# Reshaping a minibinder against a DUF3227 protein

The target, a DUF3227 domain-containing protein from the DPANN group: MELKIKIIIEILGSPKEHVEKTINGVMEELEKREIKILKKEVNKPKEVEKFFSTFADVEFECKDWDVLIDICFDFMPSVVEIIEPLELKFEGKKMEELLNDLLAKLHKNSMMMRNLHAENVQMKRELGRENG

The starting 65-residue minibinder: SNSYYFLPLFLPSGGDGFTKSESLFSFGDKPTAEDILKVAEEAEEIAKKNDDYFAIIVPFRRLRR

The predicted pose of the binder on its target:
Amino acid sequence: MELKIKIIIEILGSPKEHVEKTINGVMEELEKREIKILKKEVNKPKEVEKFFSTFADVEFECKDWDVLIDICFDFMPSVVEIIEPLELKFEGKKMEELLNDLLAKLHKNSMMMRNLHAENVQMKRELGRENG
Amino acid sequence: SNSYYFLPLFLPSGGDGFTKSESLFSFGDKPTAEDILKVAEEAEEIAKKNDDYFAIIVPFRRLRR
């Protein structure tokens, strides 16, 4: 495997037992990905206001940047570190592919946000017409 | 304009899998811990209406040290 990665996944919720179950379930889903987990540390939930926060610290190996990107979008880690390699070289074509994949994901989210905003504006106009 | 959005992840009690929130939350700048806690309060209300517990993923370093 070419990449050695560390991620941190943070969860907030209630009650404490549900938070514990949730982080373990997230780890089970992560283990299904095309990665080799090297280290996994699941922390006990800590009280934050009226909720409970926990995080999992995971080190893994993966062969493909696409796998890492999918994990980042699906699990939304709060931290991503590249432990190895210390230096990266990309062919311009590979970097272009990665950037275009990211842009596609971002454009999809942007389109969804614009659609939700347009629906909100339309609803407000209909309420105003009924009042006026 | 607001540029930061995330989807809370709801998991049902009993551990049958992942449920994603359909609620969208928007922040003007990067979320503070207070912003995240407000989202958690709304997630709790939604879960209670469904007789469920809640958990959300926090995709920002604001709650841990």
């Amino acid at each position: 495997m070419e990449l050695k990665i560390k991620i941190i996944i943070e969860i907030l919720g209630s009650p404490k037992e549900h938070v514990e179950k949730t982080i373990n379930g997230v780890m089970e889903e992560l283990e299904k990905r095309e990665i080799k987990i090297l280290k996994k540390e699941v922390n006990k939930p800590k009280e934050v206001e009226k909720f409970f926060s926990t995080f999992a610290d995971v080190e893994f190996e993966c062969k493909d940047w696409d796998v890492l990107i999918d994990i980042c979008f699906d699990f939304m880690p709060s931290v991503v570190e590249i432990i190895e390699p210390l230096e990266l070289k990309f062919e311009g074509k590979k970097m272009e592919e990665l950037l275009n994949d990211l842009l596609a994901k971002l454009h999809k989210n942007s389109m969804m946000m614009r659609n939700l905003h347009a629906e909100n504006v339309q609803m407000k106009r209909e309420l105003g017409r009924e009042n006026g | 304009s607001n540029s930061y959005y995330f989807l809370p992840l709801f998991l049902p009690s009993g551990g049958d899998g992942f449920t994603k929130s359909e609620s969208l939350f928007s922040f003007g700048d990067k979320p503070t811990a207070e912003d995240i806690l407000k989202v958690a309060e709304e997630a709790e209300e939604i879960a209670k209406k469904n007789d469920d517990y809640f958990a959300i993923i926090v995709p920002f370093r604001r709650l841990r040290r």

The binder's third strand and the loop after it form backbone hydrogen bonds with target Glu10, Leu12 and Ser14. The binder's helix covers target Phe51, while other side chains reach target His18, Thr22, Met76 and the helix bearing Met113. All structures and outcomes here are computed, not measured.

## 1. Positions 54, 57 and 63

What does F54Y+I57W+L63G do to the starting design? Predicted affinity is lower, so the start remains the incumbent.

Binder Phe54 originally lies against target Gly13, Ser14 and Phe51, while binder Ile57 and Leu63 meet target Met76 and Leu12, respectively. The larger aromatics may crowd the paired strands, but this candidate cannot be placed reliably enough to tell.

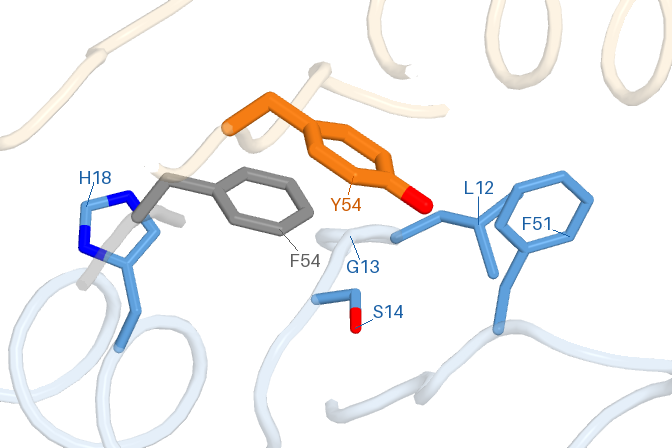
F54Y beside target Gly13, Ser14 and Phe51, with the old side chain gray, the new one orange and target residues blue. Dashes in these pictures mark polar contacts in a single prediction; the text goes by what most predictions agree on, which may be fewer bonds.

## 2. Position 13

Does the extra methyl group of S13T matter? Predicted affinity is essentially unchanged, and serine stays.

Binder Ser13 sits in a loop without lasting target contact. Threonine only grazes target His18, probably burying too little surface to count.

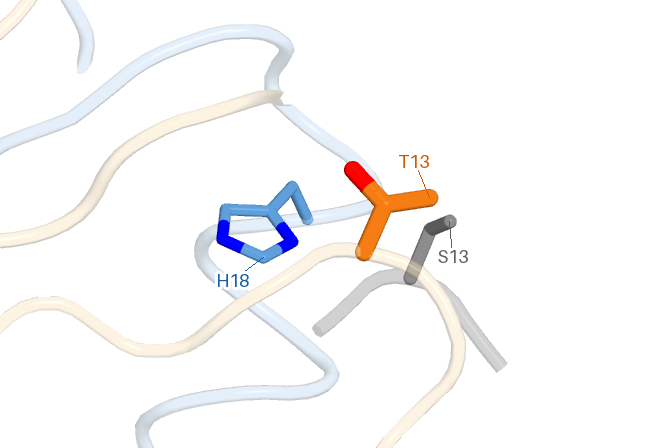
S13T beside target His18.

## 3. Positions 18, 64 and 65

How do the loop replacements F18I+R64F+R65Q fare? They are predicted to stabilize the complex, giving a new incumbent.

Binder residue 18 moves from target Gly25 and Val26 to Thr22. Binder Arg64 lies along target Ile8, Glu10 and Phe55, whereas phenylalanine finds Leu12 and Val48, although binder Leu63 loses its own contact there. Either residue at binder position 65 merely brushes target Lys46. A ring on that hydrophobic patch plausibly helps, but its share cannot be separated.

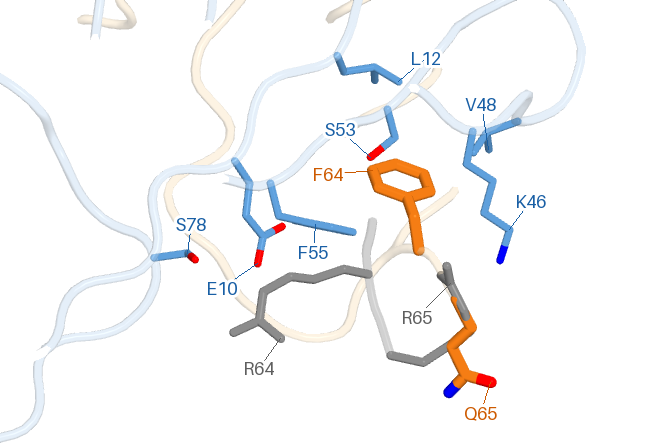
R64F+R65Q among target Glu10, Leu12, Lys46, Val48 and Phe55.

## 4. Position 37

What follows from L37Y in the binder's helix? It is predicted to destabilize the complex and is dropped.

Leucine rests on target Glu49 and Phe51; tyrosine meets Val48 and Glu49. The binder shifts, and its Pro59 leaves target Met76, suggesting that the bulkier ring disturbs the wider fit.

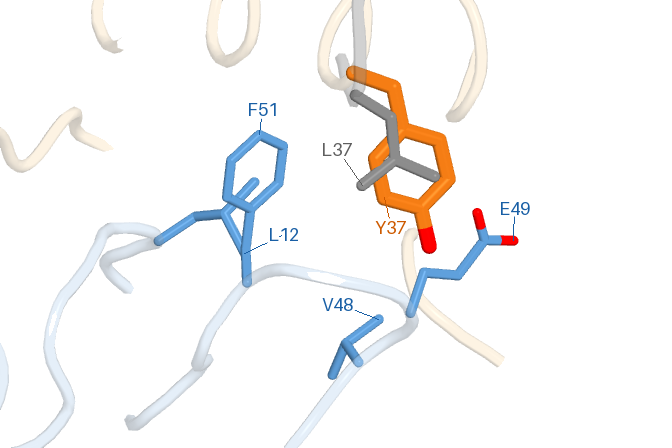
L37Y near target Val48, Glu49 and Phe51.

## 5. Positions 16 and 53

Where does D16E+Y53V leave predicted affinity? About where it was, so the incumbent stands.

Binder Asp16 hardly reaches target Lys21, and glutamate finds no steady partner. Binder Val53 keeps tyrosine's contacts with target Pro15 and His18, so a ring seems dispensable here.

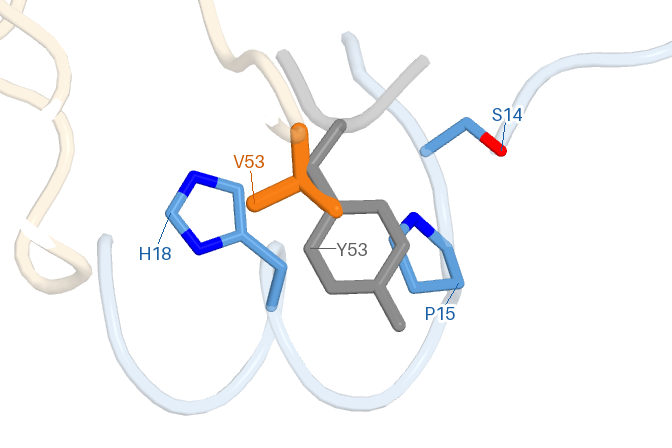
Y53V beside target Pro15 and His18.

## 6. Positions 10 and 12

What about F10Y+P12G in the binder's first strand? Predicted affinity is higher, and both replacements carry forward.

Binder Tyr10, like phenylalanine, covers target Thr22 and Val26 and hydrogen-bonds through its backbone to His18. Binder residue 12 still only skims that histidine. The gains lie nearby: the backbone of binder Gly15 bonds to target Lys21, and binder Ile18 reaches target His18. Exchanging rigid proline for glycine may let the loop settle, though tyrosine could contribute.

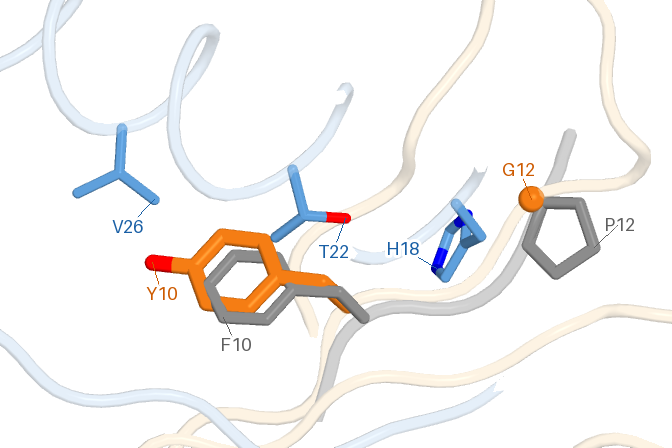
F10Y+P12G with target His18, Thr22 and Val26.

## 7. Positions 54, 55 and 65

How does F54L+A55M+Q65A compare? Its predicted affinity is far lower, and nothing is kept.

In the incumbent, binder Phe54 meets target Gly13, Ser14 and Phe51, while binder Ala55 and Gln65 touch target Thr22 and Phe55, respectively. Removing a ring and enlarging its neighbor could spoil the strand's fit, but the candidate has no dependable bound arrangement to inspect.

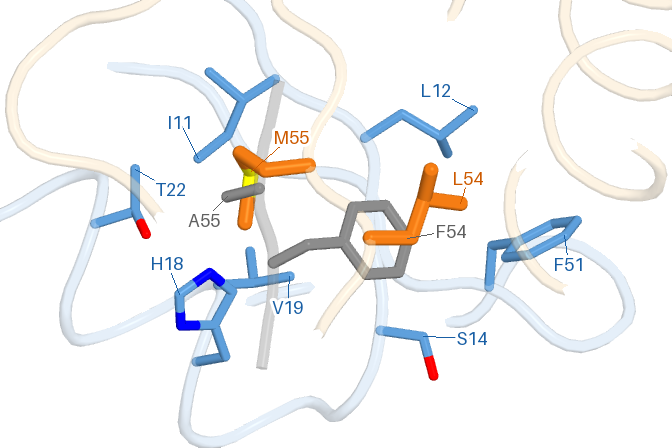
F54L+A55M among target Ser14, Thr22 and Phe51.

## 8. Positions 55 and 58

Which way does A55I+V58N move the design? It is predicted to destabilize the complex greatly and is discarded.

Where binder Ala55 touches only target Thr22, isoleucine adds Ile11, His18 and Val19. Binder Asn58 keeps valine's backbone pairing with target Glu10 and adds a hydrogen bond, but loses Ile11.

Elsewhere, binder Phe6 leaves target Met112 and Leu116, and binder Tyr10 loses its bond to target His18. Binder Glu44 gains target Phe51, but binder Glu41 approaches the like-charged target Glu49. Extra bulk may be wedging the partners apart: more local contact need not mean a better interface.

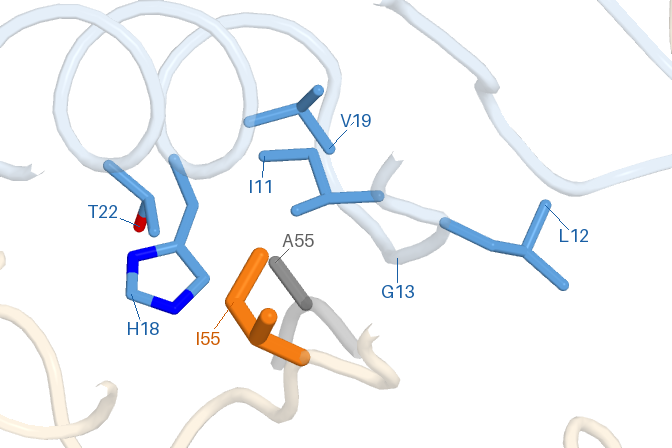
A55I among target Ile11, His18, Val19 and Thr22.

## 9. Positions 6 and 57

What comes of F6M+I57T? Predicted affinity is higher, making this candidate the incumbent.

Binder Met6 retains phenylalanine's contacts with target Met112, Met113 and Leu116 and adds Asn109, perhaps because a flexible chain follows the helix more closely. Binder Thr57 meets target Met76 as isoleucine does, while binder Val58 loses target Ile11. Either replacement could account for the gain.

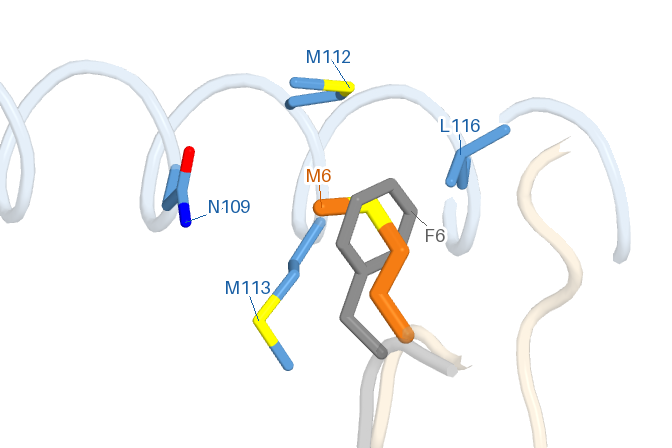
F6M against target Asn109, Met112, Met113 and Leu116.

## 10. Position 4

Does exchanging rings with Y4H make a difference? Predicted affinity holds roughly level, and tyrosine remains.

Binder Tyr4 leans on target His117, whereas histidine only brushes Met113 and His117. That contact apparently contributes little.

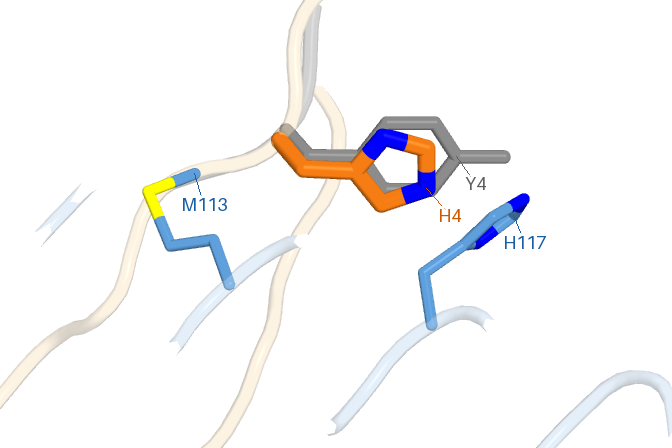
Y4H near target Met113 and His117.

## 11. Positions 36 and 60

What should we expect from I36M+F60H? The pair is predicted to destabilize the complex and is set aside.

Binder residue 36 grazes target Leu12 either way. Binder Phe60 skims target Glu10 and Ser78, and histidine only Ser78. Binder Val58 regains target Ile11, but binder Tyr4 and Pro59 lose target His117 and Met76, respectively. The faint contacts at the replaced positions do not explain the result.

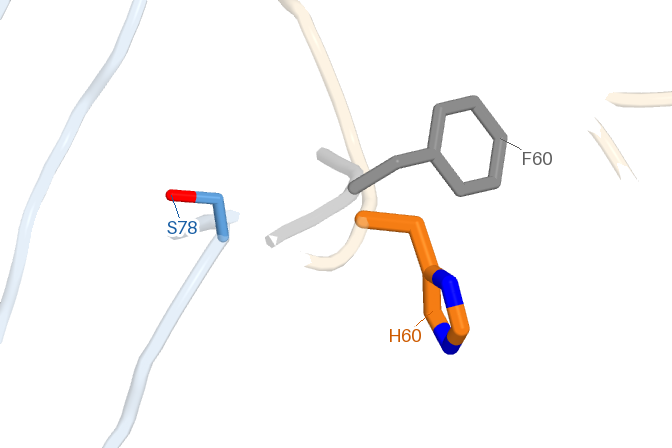
F60H beside target Ser78.

## 12. Positions 18 and 57

How does the complex respond to I18L+T57N? Predicted affinity is lower, so neither is retained.

Binder Ile18 nestles against target His18, Lys21 and Thr22, which leucine scarcely reaches. Binder Asn57 keeps threonine's contact with target Met76 and bonds to the backbone of Phe75. Target Lys21 trades its bond with binder Gly14 for one with Gly17. Looser loop packing, or the cost of stripping water from an amide, may outweigh the added bond.

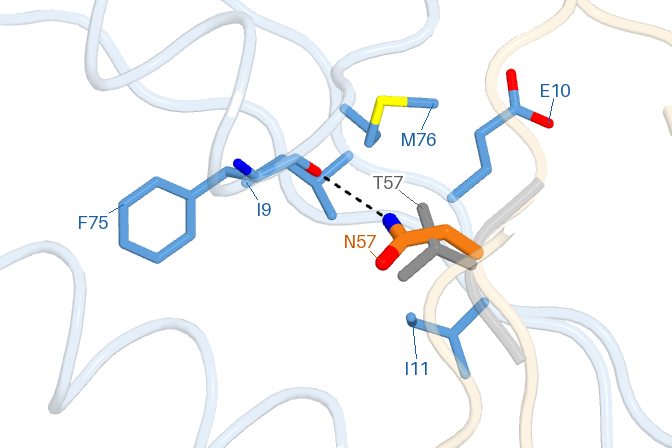
T57N near target Phe75 and Met76.

## 13. Positions 20 and 54

What happens with K20R+F54Q? Predicted affinity is much lower, and the incumbent stays.

Binder Lys20 normally bonds to the backbone of target Asp74, and binder Phe54 covers target Gly13, Ser14 and Phe51. Polar glutamine may substitute poorly for that ring, but the candidate's placement is uncertain. Every candidate altering Phe54 has fared worse, which implicates it, although each carries other replacements.

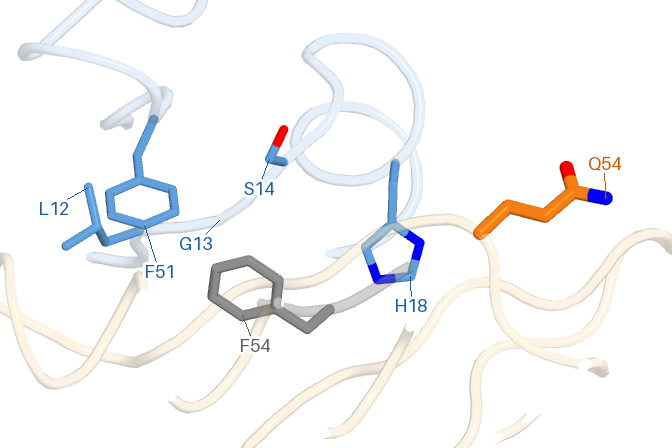
F54Q, laid onto the earlier design's pose, with target Gly13, Ser14 and Phe51.

## 14. Position 22

What does E22P do in the binder's second strand? It is predicted to stabilize the complex and is adopted.

Binder Glu22 has no consistent partner, whereas proline sits against target Met112 and Leu116. Proline often disrupts strands, but here its nonpolar ring seems to suit the hydrophobic helix face. As the sole replacement, it earns the credit.

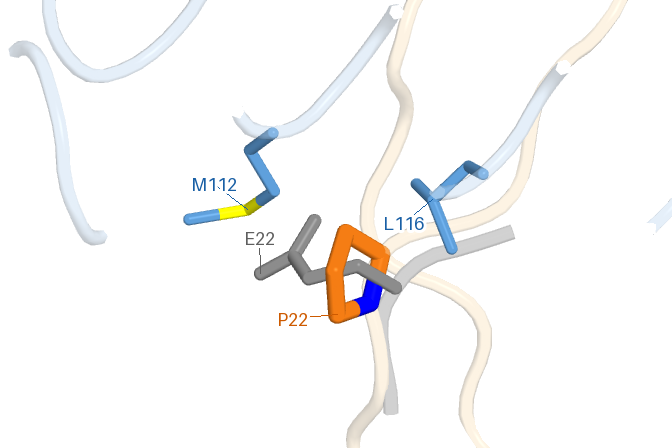
E22P beside target Met112 and Leu116.

## 15. Positions 8 and 36

How does P8N+I36V turn out? The incumbent is kept, because the candidate's predicted affinity is lower.

Binder Asn8 preserves proline's contact with target Met76 and bonds to the backbone of Asp74. Binder residue 36 still hardly meets target Leu12, while binder Ile18 and Val58 gain target Thr22 and Ile11, respectively. These contacts leave the decline unexplained; losing proline's rigidity is one possibility.

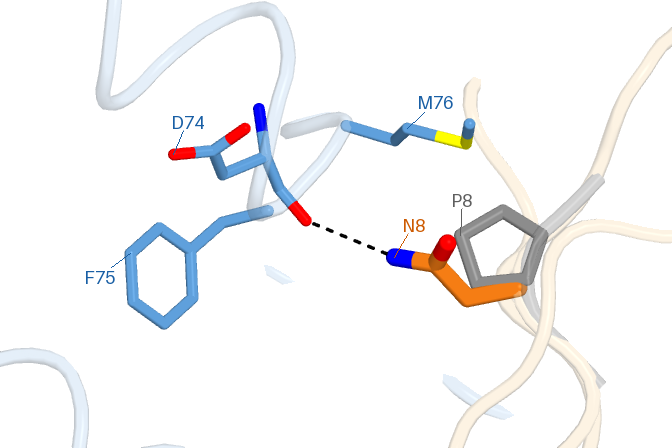
P8N with target Asp74, Phe75 and Met76.

## 16. Positions 21, 33 and 53

What is the effect of S21Y+A33K+Y53E? The combination is predicted to destabilize the complex sharply and is not adopted.

Binder residue 21 has no steady contact either way, and binder residue 33 goes from none to grazing target Val48. Binder Glu53 keeps tyrosine's partners, target Pro15 and His18. Meanwhile, binder Gly14 and Gly15 lose their bonds to target Lys21, and binder Ile18 slips from target His18 toward Gly25. Since valine appears tolerated at binder position 53, charge may matter more than size, though the other replacements could be responsible.

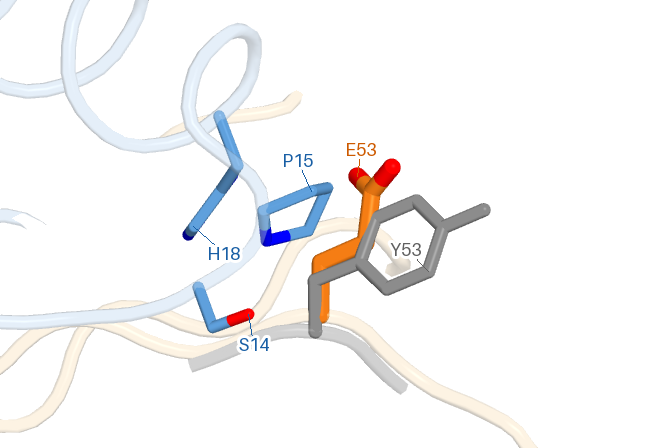
Y53E beside target Ser14, Pro15 and His18.

## What this target wants

The best design is candidate 14, with predicted affinity far higher than the start and a confidently modelled interface. It carries F6M+F10Y+P12G+F18I+E22P+I57T+R64F+R65Q.

Its sequence: SNSYYMLPLYLGSGGDGITKSPSLFSFGDKPTAEDILKVAEEAEEIAKKNDDYFAITVPFRRLFQ

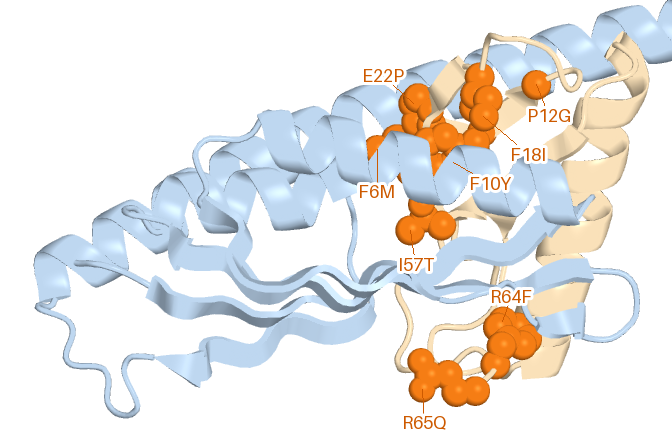
The final complex, with the target pale blue, the binder pale orange and side chains that differ from the start as orange spheres.

The predictions favor preserving the backbone pairing of binder Phe54, Ile56 and Val58 with target Ser14, Leu12 and Glu10, alongside a small Ala55. They also favor nonpolar cover: binder Leu37, Ala40 and Phe54 around target Phe51; binder Met6, Pro22 and Leu24 along the target helix bearing Leu116; and binder Phe64 on target Leu12 and Val48.

The favored design places compact binder Pro8, Thr57 and Pro59 around target Met76, and an aromatic Tyr10 over target Thr22 and Val26. Its glycine-rich loop bonds to target Lys21, flanked by branched binder Ile18. Binder Lys20 bonds to target Asp74, and binder Glu44 forms a salt bridge with target Lys50.

The predictions disfavor tyrosine at binder position 37. Less certainly, because these replacements come in combinations, they disfavor replacing Phe54, enlarging Ala55, putting an acid at position 53, or adding asparagines whose new hydrogen bonds may not repay their cost.